# Reading a minibinder's interface with a CS domain-containing protein

Our starting design is a helical minibinder of 94 residues, set against a CS domain-containing protein.

Target: MAGNGGETEVYTWTQTLQQVTVVLKQAVAHKRDLKVTIRVNRLQVECGGRVLIDGELHRPIKPGDSLWYLEGSRLVIELEKANNMEWWSRVIVGDPEIDPTKCEPETSHLSDLDGETRQLVEKMMLQQRARLQAERSSSQQGGSCLKR

Starting design: NEEKEKLLKRLNKVLRFFYTEMKEAGDDEEEAKELLDIFIQVTAELLPNVSLEKIEELFKDVPGKKSPIEMYNVMQEKSKEVVELYFEKKEKNQ

Predicted structure:
């Protein structure tokens, strides 16, 4: 599942737990042609006076932390979720929905944890491996069976 | 409830790390089970007013023969329940 999102006839979208990214399918020649309105519960996109997106957002966002820009000729809208612990099934109420239970979180590494939490995780991983080593030693018949 | 949100964010980061490890384990069901057991122990240490036994009971329904994403989804749901229990016990003590 690419990007935990979907598409409509007008836009594609992806998401993380924190953010929804909306990309307009229609190419935009000039930034001055655009009027993008981002509100807590509403997204409106006009290009050349024509309304391309106008509707109620699936969930509230933080407008002050949201933004839009052109990447080449592509309009990109980054919506900061007000609730960053839920997956969205759609961007605009009434648009096609995805199954949010199939969304995958971003990959994470041990270095992404705060120092105290990382030390706890490392401790527990070491303790678990020590237990497994002890169990293997107590049941070992002689020769080594370990594979690298 | 800012304290609850902060704790959920912290625990969710830990869960994402274990999910990443479970994906890297591929079809190794024993490694996935080990990772789940470690996650349960970490959760008990982070939320010490909820007993390890209670946490183990809540997580017994995590599918061991399902895909990593199915395990992750159930683990996330159960993690929310443990956090709710933590704050319920905290409220009763205060």
């Amino acid at each position: 599942m690419a990007g935990n999102g979907g598409e409509t006839e007008v836009y594609t979208w992806t998401q993380t737990l924190q953010q929804v990214t909306v990309v307009l399918k229609q190419a935009v020649a000039h930034k001055r042609d655009l009027k993008v309105t981002i509100r807590v519960n509403r997204l409106q996109v006009e290009c050349g006076g024509r309304v391309l997106i106008d509707g109620e957002l699936h969930r509230p966002i933080k407008p002050g932390d949201s933004l839009w820009y052109l990447e080449g000729s592509r309009l990109v809208i980054e919506l900061e979720k007000a609730n960053n612990m839920e997956w969205w099934s759609r961007v605009i109420v009434g648009d096609p929905e995805i199954d949010p239970t199939k969304c995958e979180p971003e990959t994470s590494h041990l270095s992404d944890l705060d120092g105290e939490t990382r030390q706890l995780v490392e401790k527990m991983m070491l303790q678990q491996r020590a237990r497994l080593q002890a169990e293997r030693s107590s049941s070992q018949q002689g020769g080594s069976c370990l594979k690298r | 409830n800012e304290e609850k949100e902060k704790l959920l964010k912290r625990l969710n980061k830990v869960l994402r790390f274990f999910y990443t490890e479970m994906k890297e384990a591929g079809d190794d069901e024993e490694e996935a089970k080990e990772l789940l057991d470690i996650f349960i122990q970490v959760t008990a240490e982070l939320l010490p007013n909820v007993s390890l036994e209670k946490i183990e009971e809540l997580f017994k329904d995590v599918p061991g023969k399902k895909s990593p994403i199915e395990m992750y989804n159930v683990m996330q749901e159960k993690s929310k329940e443990v956090v709710e229990l933590y704050f319920e016990k905290k409220e009763k003590n205060q």

The binder's F17, F18, I38, V42 and L46, on helices 1 and 2, meet a largely nonpolar target surface made of L110, L120, V121, M124 and M125. Helices 1 and 4 also lie along the target loop from E104 to S108. The binder's R10 forms salt bridges with the target's D114 and E116, and its K23 pairs with the target's E104.

Every structure and outcome here is computed, not measured. Each mutant changes the binder and is compared with the template, the best design so far.

## Mutant 1

Problem: Are F to E at position 17 and E to S at position 34 likely to strengthen binding?

Solution: No, they are predicted to weaken it greatly, and the template stands. The mutant cannot be placed reliably on the target. In the template, F17 nestles among the target's H109, L110, V121 and M125, while E34 touches its L132. Putting a charge in that oily pocket is the likelier culprit, though neither change is tested alone.

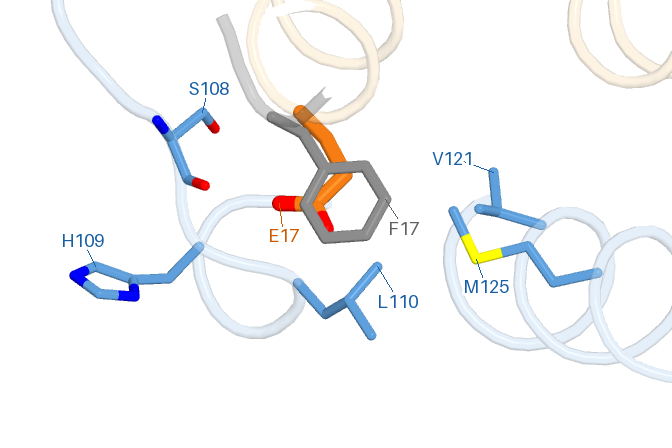
F to E at position 17 beside the target's L110, V121 and M125, with the old side chain gray, the new one orange and target residues blue. The close-ups each come from a single predicted structure, whose polar contacts are dashed; the discussion ignores those that don't recur across predictions.

## Mutant 2

Problem: Do K to Q at position 9 and R to N at position 16 favour or disfavour binding?

Solution: They favour predicted binding, and this mutant becomes the template. On helix 1, Q9 settles against the target's N84, which lysine only grazes. N16 keeps the target's P105 but gives up arginine's contact with S108 and salt bridge to E106. The binder's K80 gains a hydrogen bond to the backbone of target M85. Shorter, neutral side chains may fit these loops better, but we cannot divide the credit.

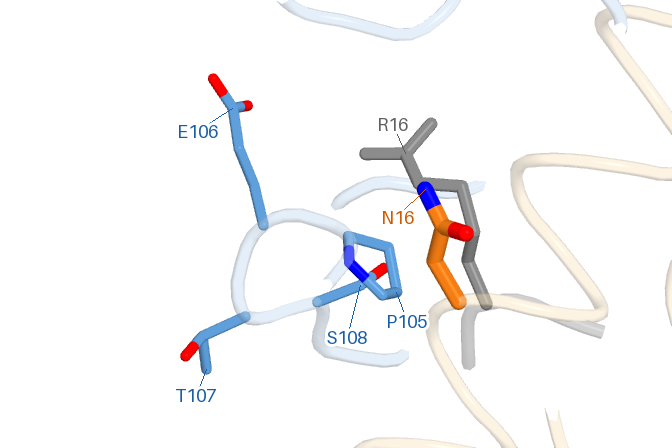
R to N at position 16, with the target's P105, E106, T107 and S108.

## Mutant 3

Problem: Do P to Y at position 68 and Q to L at position 76 make the binder bind better?

Solution: Yes, predicted binding goes up, and both changes enter the template. On helix 4, Y68 only brushes the target's E104, but L76 turns glutamine's glancing approach into steady contact with the target's M85. The binder's Y72 gains a hydrogen bond to target W87, while K80 loses its new one. Leucine against methionine is a natural nonpolar match and a plausible, unproven source of the gain.

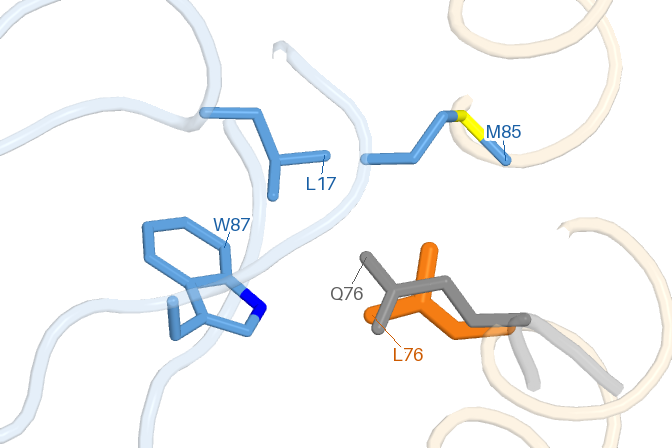
Q to L at position 76, with the target's L17, M85 and W87.

## Mutant 4

Problem: If the template acquires F to L at position 18 and Y to R at position 72, which way does binding move?

Solution: Downward, the prediction says, so neither is kept. The smaller L18 no longer reaches the target's V121. R72 stays against the target's P105 but lacks tyrosine's hydrogen bond to W87. Each change removes an aromatic ring and a contact, and either could be responsible.

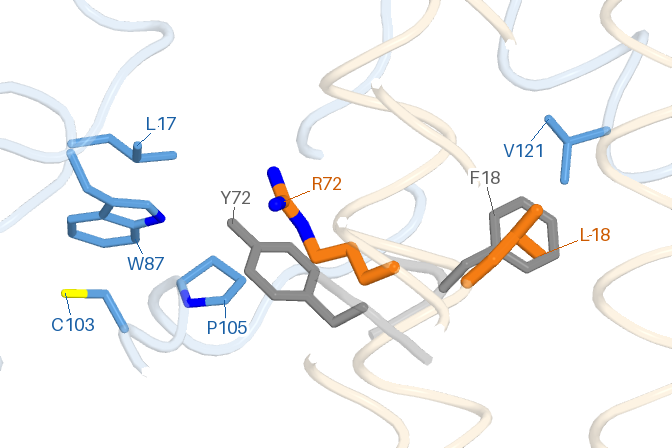
Y to R at position 72 and F to L at position 18, with the target's W87, P105 and V121.

## Mutant 5

Problem: Suppose we swap N to E at position 73. Is that an upgrade?

Solution: No, it is a predicted downgrade, and N73 stays. Both side chains reach from helix 4 to the target's T101, but only asparagine hydrogen-bonds to its backbone. An amide can donate a hydrogen bond and a carboxylate cannot, which probably explains the loss.

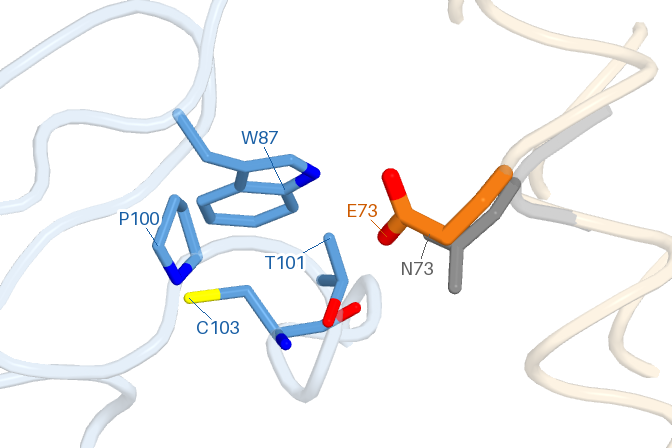
N to E at position 73, with the target's W87, P100, T101 and C103.

## Mutant 6

Problem: Is I to V at position 38 likely to strengthen binding?

Solution: No, it is probably neutral, so I38 remains. Valine on helix 2 meets the same target residues, M124, M125 and Q128. It shares isoleucine's branching near the backbone, and the missing carbon appears dispensable.

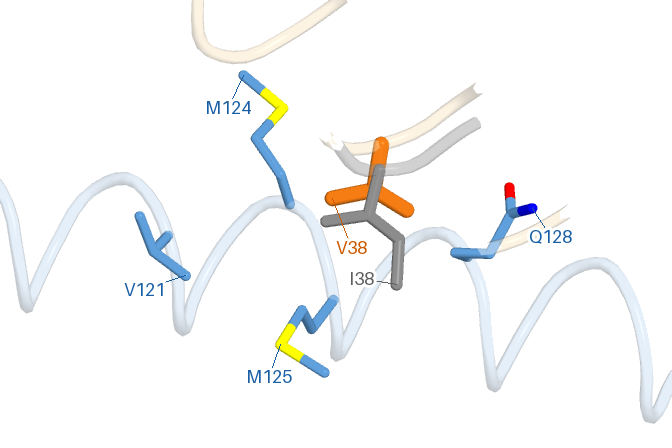
I to V at position 38, with the target's M124, M125 and Q128.

## Mutant 7

Problem: Do I to L at position 38 and L to A at position 76 favour or disfavour binding?

Solution: They disfavour it in the model and are dropped. L38 keeps isoleucine's target partners, whereas A76 is too short to hold the target's M85. The binder's Y19 also loses its hydrogen bond to target E104. Trimming position 76 is the more visible loss, although leucine's different shape at 38 may contribute.

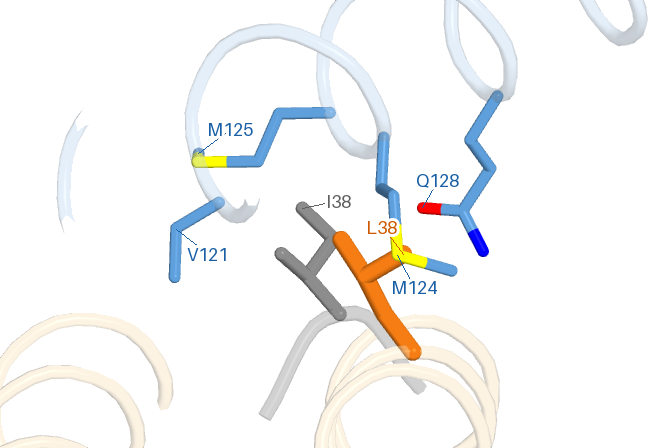
I to L at position 38, with the target's V121, M124, M125 and Q128.

## Mutant 8

Problem: Does Y to F at position 19 make the binder bind better?

Solution: No, predicted binding stays about the same, and the template keeps Y19. Removing the hydroxyl ends a hydrogen bond to the target's E104, but the ring still lies against E104 and P105. The binder's Y68 picks up a hydrogen bond to that glutamate, perhaps compensating.

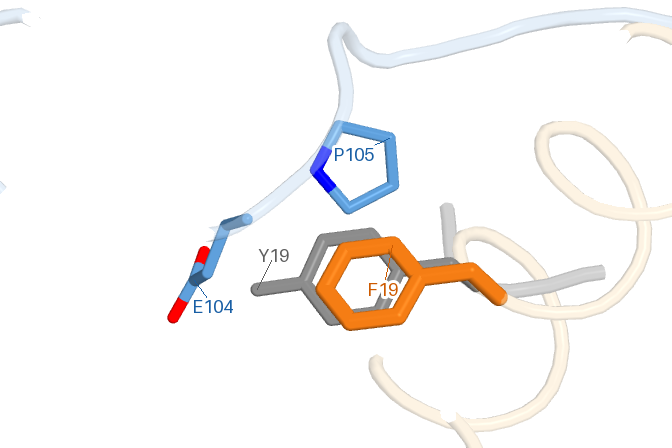
Y to F at position 19, with the target's E104 and P105.

## Mutant 9

Problem: If the template acquires F to W at position 17, which way does binding move?

Solution: Probably nowhere, so F17 remains. Tryptophan keeps the target's H109, L110 and V121 and trades S108 and M125 for L113. The neighbouring binder residue F18 slips off target V121. The pocket seems to accept a larger ring without rewarding it.

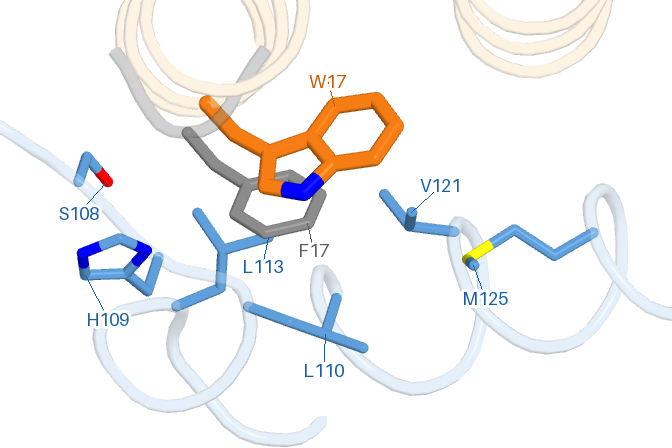
F to W at position 17, with the target's H109, L110, L113, V121 and M125.

## Mutant 10

Problem: Suppose we swap I to L at position 38 and Y to M at position 72. Is that an upgrade?

Solution: No, the model calls it a downgrade, and the template stands. L38 again keeps its target partners. M72, like arginine earlier, touches the target's P105 without a hydrogen bond to W87. That suggests tyrosine suits this spot, but both mutants carrying L38 also fall behind, so the blame stays open.

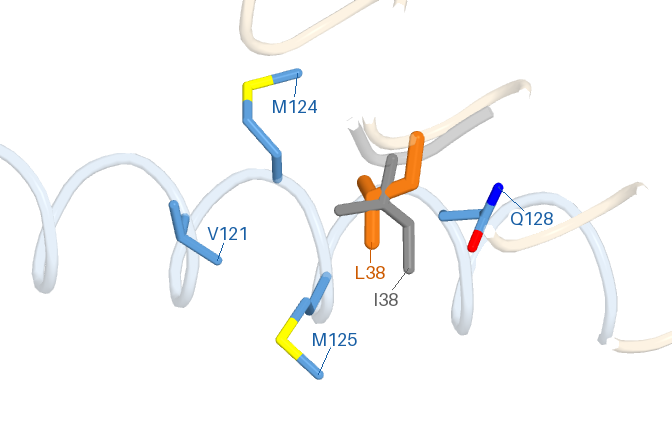
I to L at position 38, beside the target's M124, M125 and Q128.

## Mutant 11

Problem: Are E to R at position 34 and K to I at position 60 likely to strengthen binding?

Solution: No, they are probably neutral and are not kept. R34 retains the target's L132 and adds contact with Q128, including a backbone hydrogen bond. It also brings positive charge near the target's R136, which may cancel the benefit. Position 60, on helix 3, has no lasting target contact either way.

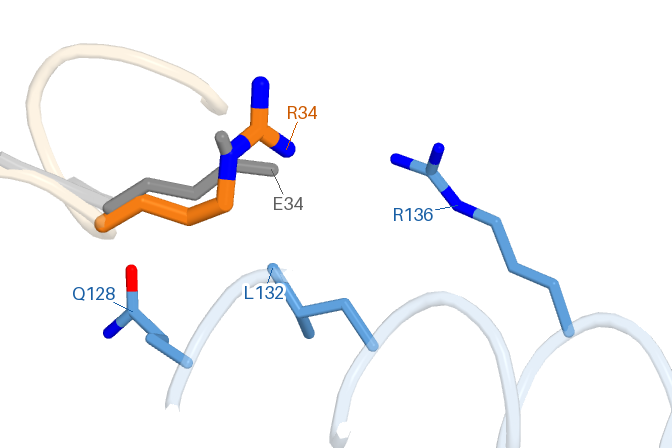
E to R at position 34, with the target's Q128, L132 and R136.

## Mutant 12

Problem: Do K to E at position 33 and Y to V at position 68 favour or disfavour binding?

Solution: They are predicted to do neither, leaving the template unchanged. Position 33, on helix 2, stays clear of the target with either charge, and V68 gives up only a faint touch on target E104. Tyrosine at 68 looks dispensable, which hints that L76 matters more in mutant 3.

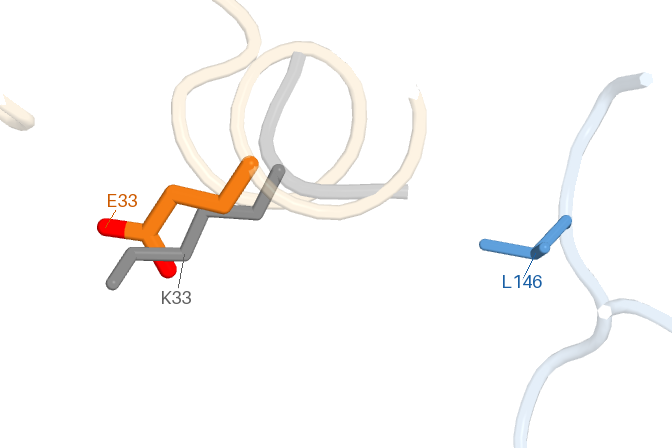
K to E at position 33, with the target's L146.

## Mutant 13

Problem: Do E to M at position 5 and F to L at position 59 make the binder bind better?

Solution: No, computed binding holds roughly level, and we keep the template. M5, early in helix 1, exchanges a salt bridge with the target's K62 for a light brush along N83, N84 and M85. Position 59 does not engage the target. The binder's Y72 loses its hydrogen bond to target W87 as N73 gains one, so that particular bond seems replaceable.

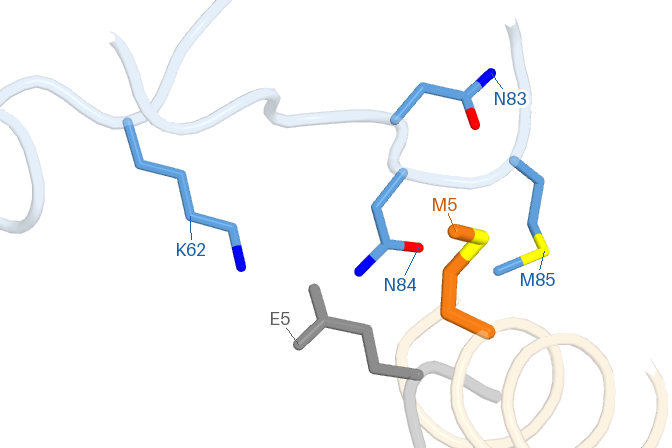
E to M at position 5, with the target's K62, N83, N84 and M85.

## Mutant 14

Problem: If the template acquires F to Y at position 17 and V to W at position 42, which way does binding move?

Solution: Downward, most likely, so both are discarded. Y17 keeps most of phenylalanine's contacts, losing the target's S108. W42 adds the target's T117 to L120, V121 and M124, but the binder's nearby L46 comes off L120. Tryptophan may crowd helix 2, or the new hydroxyl may sit poorly in a nonpolar pocket.

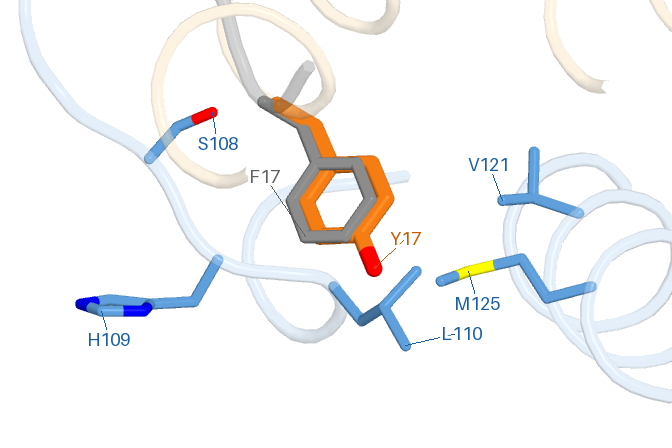
F to Y at position 17, with the target's H109, L110, V121 and M125.

## Mutant 15

Problem: Suppose we swap I to A at position 69. Is that an upgrade?

Solution: Yes, it is a predicted upgrade and becomes the template. Alanine keeps the target's K102 and releases E104. Elsewhere, the binder's N73 gains a hydrogen bond to target W87, and R10 regains its salt bridge to target E116, while a few packing contacts fade. A smaller side chain may let helix 4 settle against the loop, though the contacts alone do not establish why it helps.

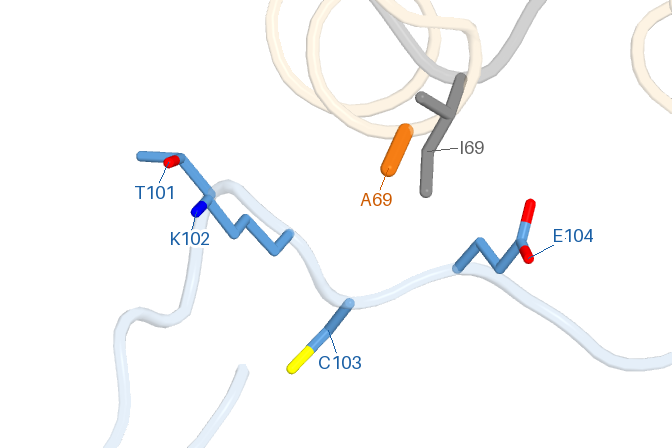
I to A at position 69, with the target's T101, K102, C103 and E104.

## What this target wants

Mutant 15 is the best design overall, carrying Q9, N16, Y68, A69 and L76. Its interface is modelled with confidence, and its predicted binding is far better than the starting design's.

Final design: NEEKEKLLQRLNKVLNFFYTEMKEAGDDEEEAKELLDIFIQVTAELLPNVSLEKIEELFKDVPGKKSYAEMYNVMLEKSKEVVELYFEKKEKNQ

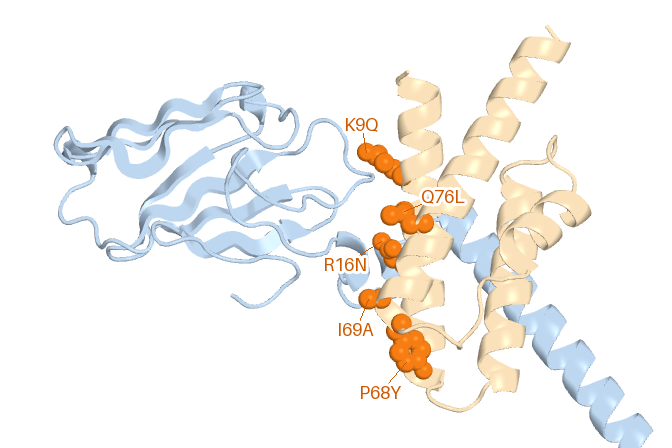
The final complex, with the target pale blue, the binder pale orange and side chains that differ from the start as orange spheres.

The predictions favour a nonpolar core against the target's L110, L120, V121, M124 and M125. The binder supplies it with a large aromatic at 17 (F or W), F18, a branched residue at 38 (I or V), V42 and L46. Around it, the binder's R10 and K23 pair with acidic target side chains, and T20 hydrogen-bonds to the backbone of target S108.

Along the target's loops, the models favour a ring at binder position 19, a small side chain at 69 and a hydrogen-bonding amide at 73. With less certainty, they favour Q9, N16, Y72 and L76, the last resting on the target's L17 in the final model. Binder positions 33, 59, 60 and 68 appear tolerant.

The clearest change to avoid is glutamate at binder position 73. Paired changes also warn against charge at 17, bulk at 42, shrinking 18 or 76, and losing the ring at 72, while L38 and Y17 remain in doubt.